Client: The target is the SMP-30/Gluconolactonase/LRE-like region domain-containing protein from an unclassified Mesorhizobium.

Target sequence: MVQITCVVDARAELGEGTLWDPKAGVLWWIDIWKKLIHRYDPVTKKDETFEAPEYLGCLGLREKGGLVLTMTNGFHFFDPATGTFEPIVDPEAHMPKTRFNDGKPDRQGRFWSGSMFEVPGQPIEFIGALYRLDPDLSVHRMIDGIGCSNGLAWSPDSRPCISPTAMPARCGPMISTPPPATSRTAAPSST

Starting minibinder: MTRIYIVTLDDDGSLSPADLIREAEAELRRYLRDHLDDDQIDDATMHAEIDNDDNVFFQVNFR

A model of the two together, with the target as the first chain:
């Protein structure tokens, strides 16, 4: 018998970043516009939230626990036990018109995330880039001139690729999104 | 509006992860049609994750 249950009926404005944590037995997800990280425990049915200081892009699991993630200002560690965010590196600190978007780890445990142009009411510029964060915390720009990082995947020989559906219209131009509310020039505003 | 659903299929565990997600998504969309307009479902985006027991979590964003 197929069973279907709604386990979170959140008033989230834009939920993304769904990530199963097999060691903790929880589901991580984010509400981009409310700057919330969610941790859902399907055993206790509790959905816990953590406030982020910036708009979130994507989440990844750390082997020793906690998360690696991106926010408007680059790569960070997040420790849910303390609620603290520790900066690693912001490879686009000088670029106020971008924010980080989708990403995930590769099969070798390196964390990938890309950036996108996001200025309310303006057509997308292809100034985004895909980055790889290595275990030594060095960051490497892997693909230039992208609209966004949605549809990130790897070929059988482990080369990164971005889905054709990551075109600007699919990455959410600001036209259909809520007003921006960040310290950067573009509020995260995909809908 | 975001909702998260768990879908558990009545299968023998032989489905590949991709097939599991595809079948679970089809069941979820059929279930939702009993409760929502076709426009809400057609415009909705879904992201899937498989848990340790082959249940499929869907994060669904409705427009």
């Amino acid at each position: 018998m197929v069973q279907i249950t709604c386990v979170v009926d959140a008033r989230a404005e834009l939920g993304e970043g769904t990530l199963w944590d097999p060691k903790a037995g929880v589901l991580w997800w984010i509400d981009i516009w409310k700057k919330l990280i969610h941790r859902y425990d399907p055993v206790t049915k509790k959905d816990e939230t953590f406030e982020a200081p910036e708009y979130l892009g994507c989440l990844g699991l750390r082997e020793k626990g906690g998360l690696v993630l991106t926010m408007t200002n680059g790569f960070h560690f997040f420790d849910p036990a303390t609620g603290t965010f520790e900066p690693i590196v912001d490879p686009e600190a000088h670029m106020p018109k971008t924010r980080f978007n989708d990403g995930k780890p590769d099969r070798q445990g390196r964390f990938w995330s890309g950036s996108m142009f996001e200025v309310p009411g303006q057509p997308i510029e292809f100034i985004g880039a895909l980055y790889r964060l290595d275990p030594d915390l060095s960051v490497h720009r892997m693909i230039d001139g992208i609209g966004c990082s949605n549809g990130l995947a790897w070929s059988p020989d482990s080369r990164p690729c971005i889905s054709p559906t990551a075109m600007p219209a699919r990455c959410g131009p600001m036209i259909s999104t809520p007003p921006p509310a960040t310290s950067r020039t573009a509020a995260p505003s995909s809908t | 509006m975001t909702r998260i659903y768990i879908v558990t299929l009545d299968d023998d565990g032989s489905l590949s992860p991709a097939d599991l997600i595809r079948e679970a998504e089809a069941e979820l969309r059929r279930y939702l049609r009993d409760h929502l307009d076709d426009d809400q479902i057609d415009d909705a985006t879904m992201h899937a994750e498989i848990d340790n027991d082959d249940n499929v979590f869907f994060q669904v964003n409705f427009r």

Consultant: All structures and binding effects here are computed predictions, not experimental measurements.

Client: How would you rate the binder substitutions Glu49Gln + Asn52Asp for affinity: positive, negative or null?

Consultant: Negative, the predictions say. Gln49, on the binder's second strand, keeps glutamate's contacts and adds the target's Leu27. But loop residue Asn52 hydrogen-bonds and packs with the target's Trp20 and Pro22, whereas Asp52 keeps only the Pro22 packing. Losing the amide's hydrogen-bond donor may be the cost, though the substitutions aren't separated.

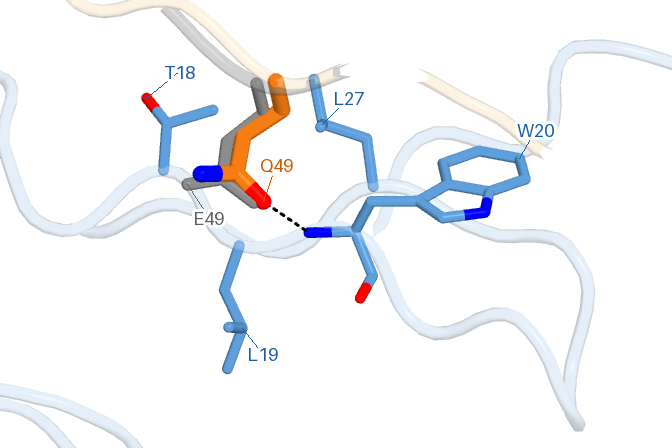
Glu49Gln beside the target's Thr18, Leu19, Trp20 and Leu27, with the old side chain gray, the new one orange and target residues blue. Dashes in these pictures mark polar contacts in a single prediction; the discussion ignores those that don't recur across predictions.

Client: Is Arg3Lys + Ile6Met bad news for binding?

Consultant: Neither good nor bad, as modelled. On the binder's first strand, Lys3 loses arginine's salt bridge to the target's Asp9. Met6 stops packing against the target's Val7 but keeps its backbone bond to Thr5. Backbone pairing may be what makes these losses tolerable.

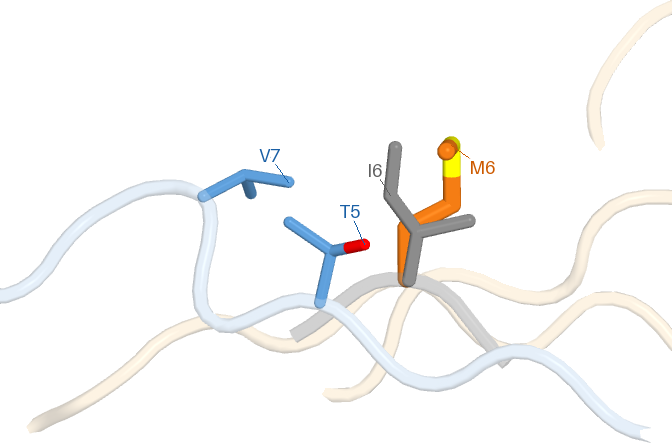
Ile6Met with the target's Thr5 and Val7.

Client: Does Tyr5Lys + Leu9Val weaken or strengthen the association?

Consultant: It is predicted to weaken it greatly, leaving no reliable bound arrangement. In the current lead, Tyr5 lies against the target's Thr5 and Cys6, and Leu9 against its Val2. Replacing a strand-friendly ring with a flexible, charged chain could disturb the pairing, but either substitution may contribute.

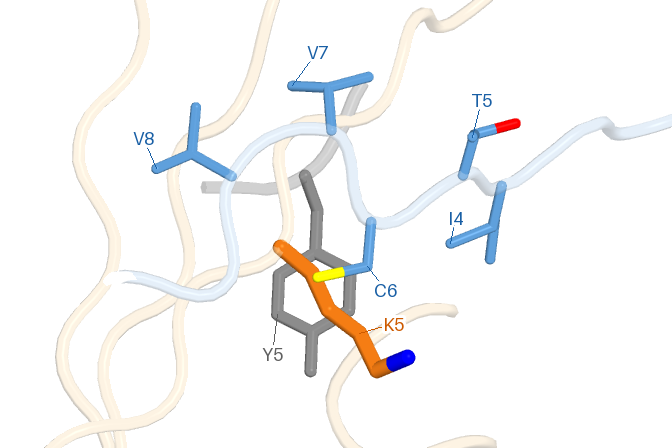
Tyr5Lys laid onto the earlier design's pose, beside target residues Ile4 through Val8.

Client: How does Asp10Val rate for affinity?

Consultant: Null, most likely, by the predictions. Both residues, in the loop after the binder's first strand, touch the target's Met1 and hydrogen-bond to its backbone. Valine does so through its own backbone, so the carboxylate seems dispensable.

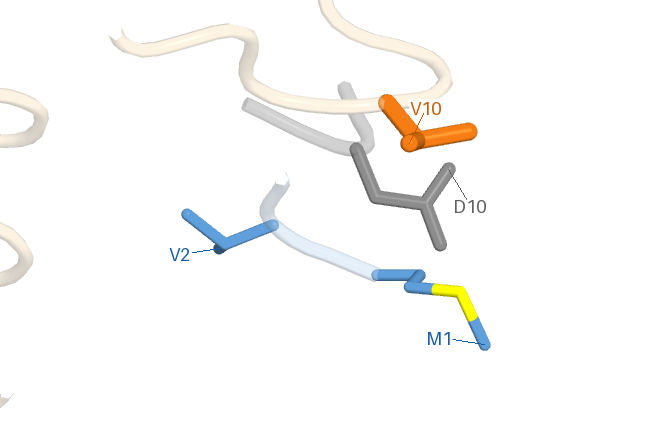
Asp10Val with the target's Met1 and Val2.

Client: Is Tyr5Phe + Leu9Asn bad news?

Consultant: Predicted binding hardly changes. Phe5 retains the packing on the target's Thr5 and Cys6, while Asn9 only grazes its Met1 and Val2. Neither the hydroxyl nor the leucine looks essential, which points toward Lys5 as the earlier problem.

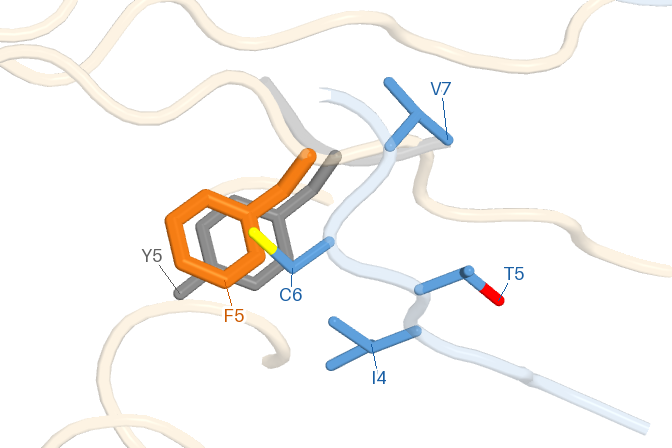
Tyr5Phe beside the target's Ile4, Thr5, Cys6 and Val7.

Client: Does Tyr31Trp + Asp51Pro weaken or strengthen binding?

Consultant: It weakens modelled binding. The binder's helix residue Tyr31 rests on the target's Ile4, but Trp31 finds no lasting contact. Pro51 still touches the target's Trp20, yet neighboring Asn52 lets go of that residue. Proline may distort the second strand, though the lost helix contact could matter too.

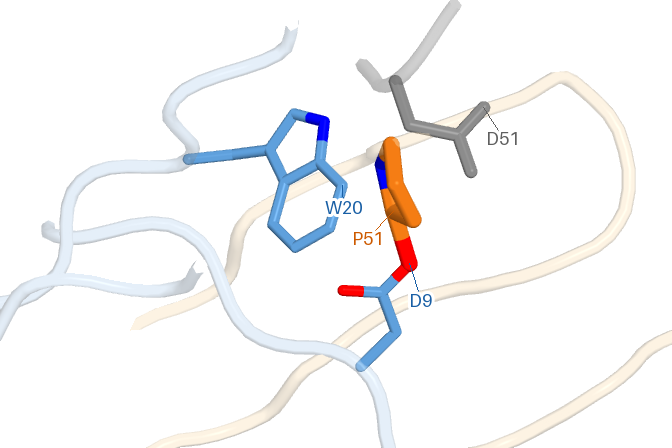
Asp51Pro with the target's Asp9 and Trp20.

Client: How would you rate Glu49Tyr?

Consultant: Strongly negative for predicted affinity, with no dependable docking. Glu49 fits against the target's Thr18 and Leu19 and hydrogen-bonds to the backbone of its Trp20. An aromatic ring is probably too bulky there.

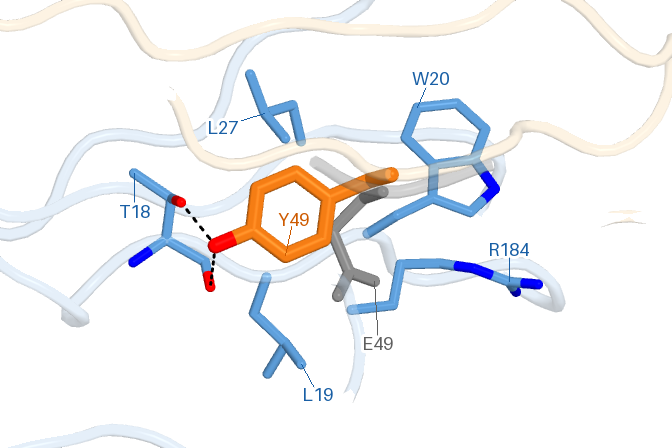
Glu49Tyr with the target's Thr18, Leu19, Trp20, Leu27 and Arg184.

Client: Is Asn52Met bad news for binding?

Consultant: Yes, very bad in the predictions: no convincing complex forms. Methionine's side chain cannot reproduce asparagine's hydrogen bonding at the target's Trp20 and Pro22. Together with the aspartate variant, this suggests the site wants a short, neutral amide.

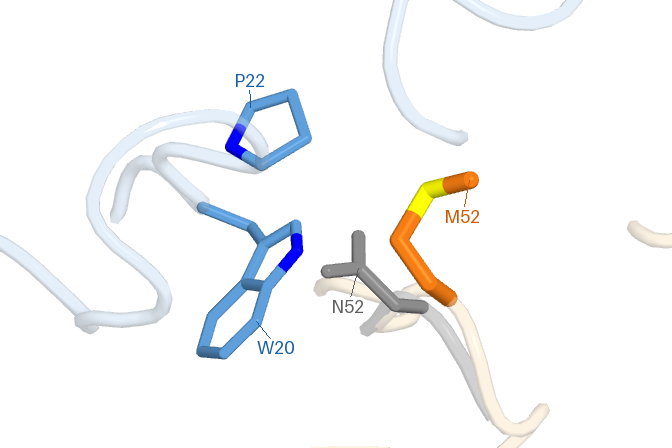
Asn52Met beside the target's Trp20 and Pro22.

Client: Does Thr8Val weaken or strengthen the association?

Consultant: It strengthens the computed association, and this variant becomes the current lead. Both residues make the same backbone bond to the target's Gln3, so the contacts don't explain the gain. Valine suits strands and may steady the end of the binder's first one.

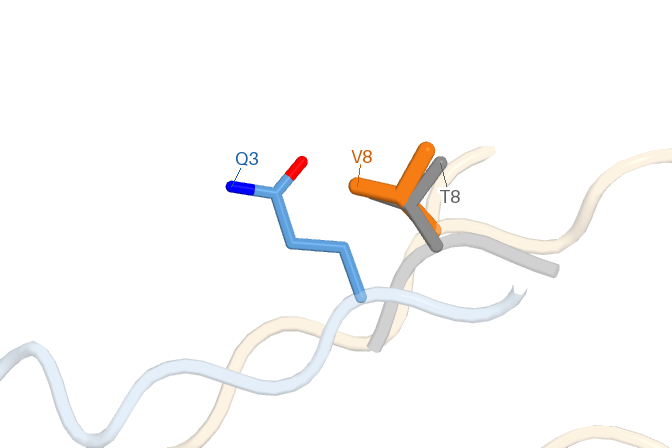
Thr8Val with the target's Gln3.

Client: Positive, negative or null for Phe57Leu?

Consultant: Null, as predicted against the new lead. Phe57, on the binder's third strand, reaches the target's Trp20, Leu27, Tyr40 and Pro42, while leucine reaches only Trp20. New packing elsewhere, including binder Gln59 against the target's Trp29, may compensate.

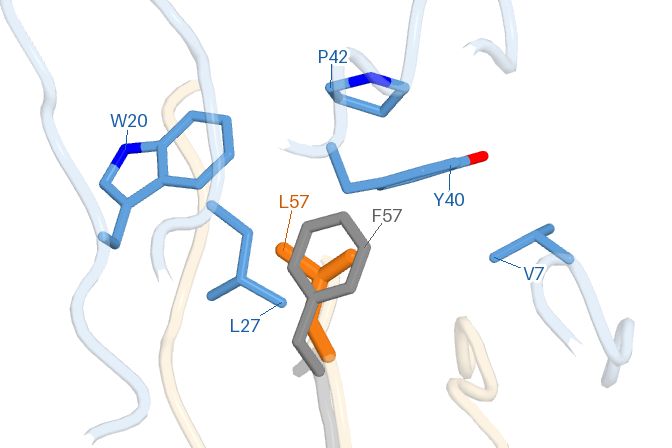
Phe57Leu among the target's Val7, Trp20, Leu27, Tyr40 and Pro42.

Client: Is Glu27Arg bad news?

Consultant: Neither good nor bad for expected binding. Both helix side chains lean on the target's Val2, so the charge appears to matter little.

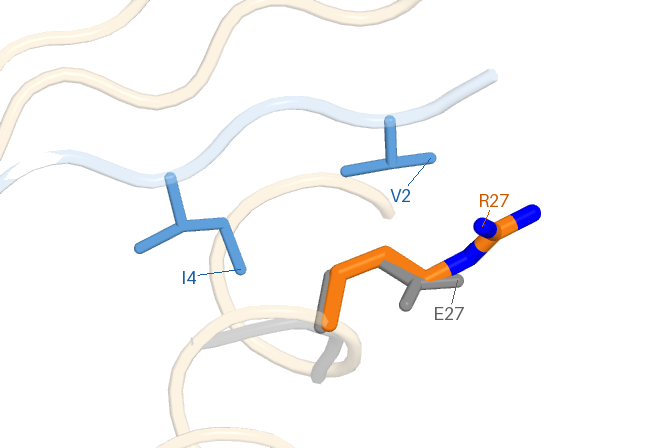
Glu27Arg with the target's Val2 and Ile4.

Client: Does Ile4Leu + Phe57Trp weaken or strengthen binding?

Consultant: It weakens predicted binding. Leu4 keeps the backbone bonds but trades packing on the target's Val7 and Trp29 for Leu27. Trp57 gains the target's Val7 and loses its Trp20. Both remain hydrophobic, so shape may be the issue, though neither can be blamed alone.

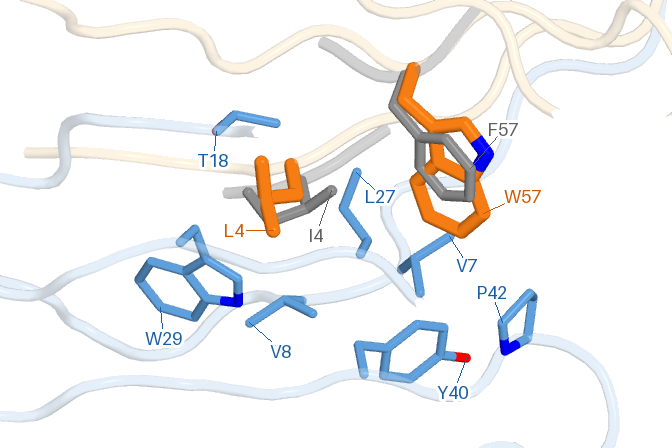
Ile4Leu + Phe57Trp with the target's Val7, Val8, Thr18, Leu27, Trp29, Tyr40 and Pro42.

Client: How do you rate Asp51Met + Phe57Leu?

Consultant: Strongly negative, with no trustworthy binding mode predicted. In the current lead, both positions touch the target's Trp20. Leu57 alone is tolerated, so the trouble probably comes from Met51, or from altering both of these neighbors of Trp20 together.

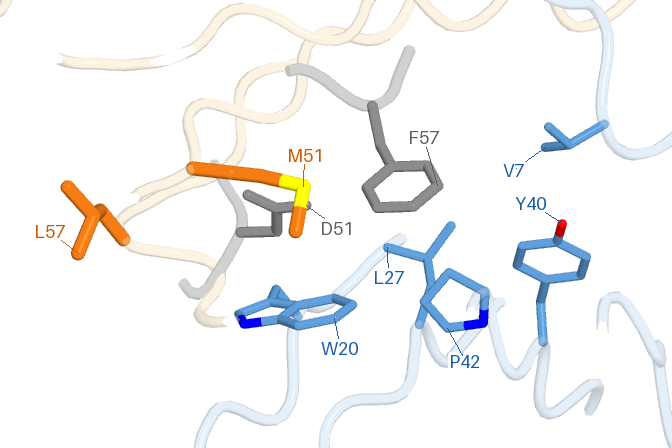
Asp51Met + Phe57Leu laid onto the earlier design's pose, with the target's Val7, Trp20, Leu27, Tyr40 and Pro42.

Client: Is Arg3Lys + Ile50Thr bad news?

Consultant: Yes, predicted binding falls sharply. Lys3 again loses the salt bridge to the target's Asp9. Position 50 only brushes the target's Trp20 either way, but binder Asn52 loses its hold on Trp20 and its hydrogen bond to Pro22. Since Lys3 is tolerated in another pairing, I suspect Ile50 helps position that loop.

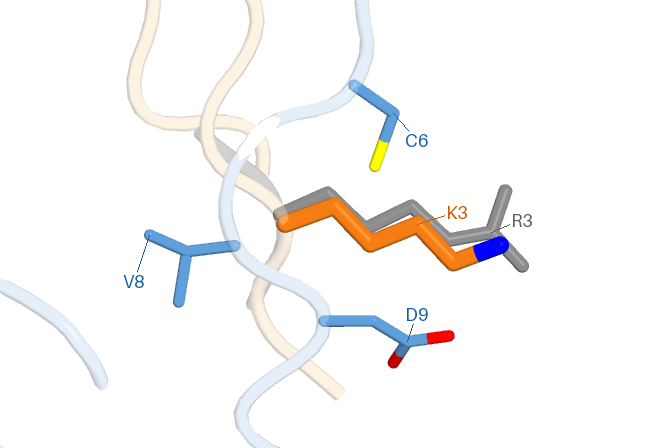
Arg3Lys beside the target's Cys6, Val8 and Asp9.

Client: Does Glu49Gln + Gln59Leu weaken or strengthen the association?

Consultant: It strengthens it in the predictions, and both substitutions join the current lead. Gln49 keeps its packing and its bond to the target's Trp20 backbone, adding another to the Thr18 backbone, which an amide can donate. On the third strand, Leu59 gives up glutamine's hydrogen bond to the target's Gly15 and its contact with Glu16, but gains nonpolar packing on Trp29. Either or both could account for the improvement.

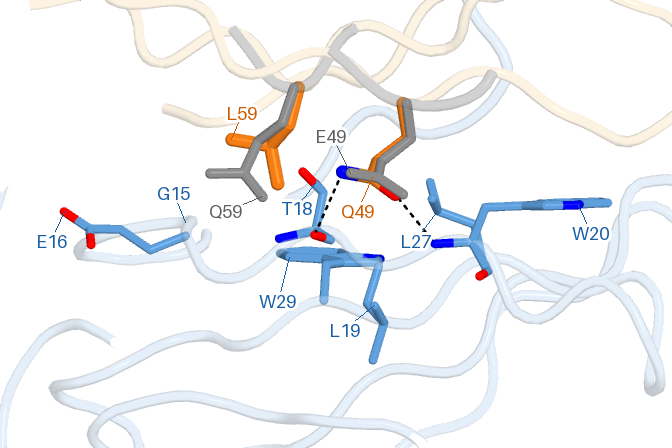
Glu49Gln + Gln59Leu with the target's Gly15, Glu16, Thr18, Leu19, Trp20, Leu27 and Trp29.

Client: Which design is best overall?

Consultant: The one carrying Thr8Val + Glu49Gln + Gln59Leu. Its predicted binding is far better than the starting design's, and its interface is confidently modelled.

Its sequence: MTRIYIVVLDDDGSLSPADLIREAEAELRRYLRDHLDDDQIDDATMHAQIDNDDNVFFLVNFR

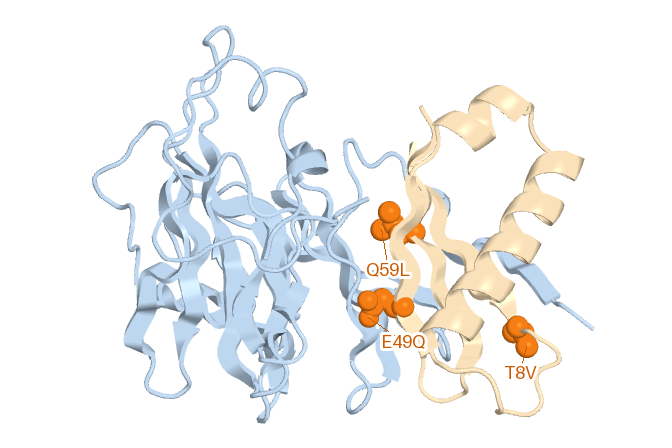
The whole final complex, target pale blue and binder pale orange, with side chains that differ from the start as orange spheres.

Client: What does this target want from a binder?

Consultant: The predictions favor a first strand that pairs backbone to backbone along the target's Gln3 to Ala10, with isoleucine at binder position 4, an aromatic ring at 5 and valine at 8. They favor hydrophobic cover for the target's Trp20, Leu27 and Trp29, supplied by Ile4, Phe57 and Leu59, although leucine also serves at 57. Along the target's Thr18 to Pro22, they favor the hydrogen-bonding amides Gln49 and Asn52, with Ile50 and Asp51 left intact. Binder positions 10 and 27 look permissive.

They argue against tyrosine at 49 and methionine at 52. More tentatively, since these appear only in pairs, avoid Lys5, Thr50, Pro51, Met51, Asp52 and the combination Ile4Leu + Phe57Trp.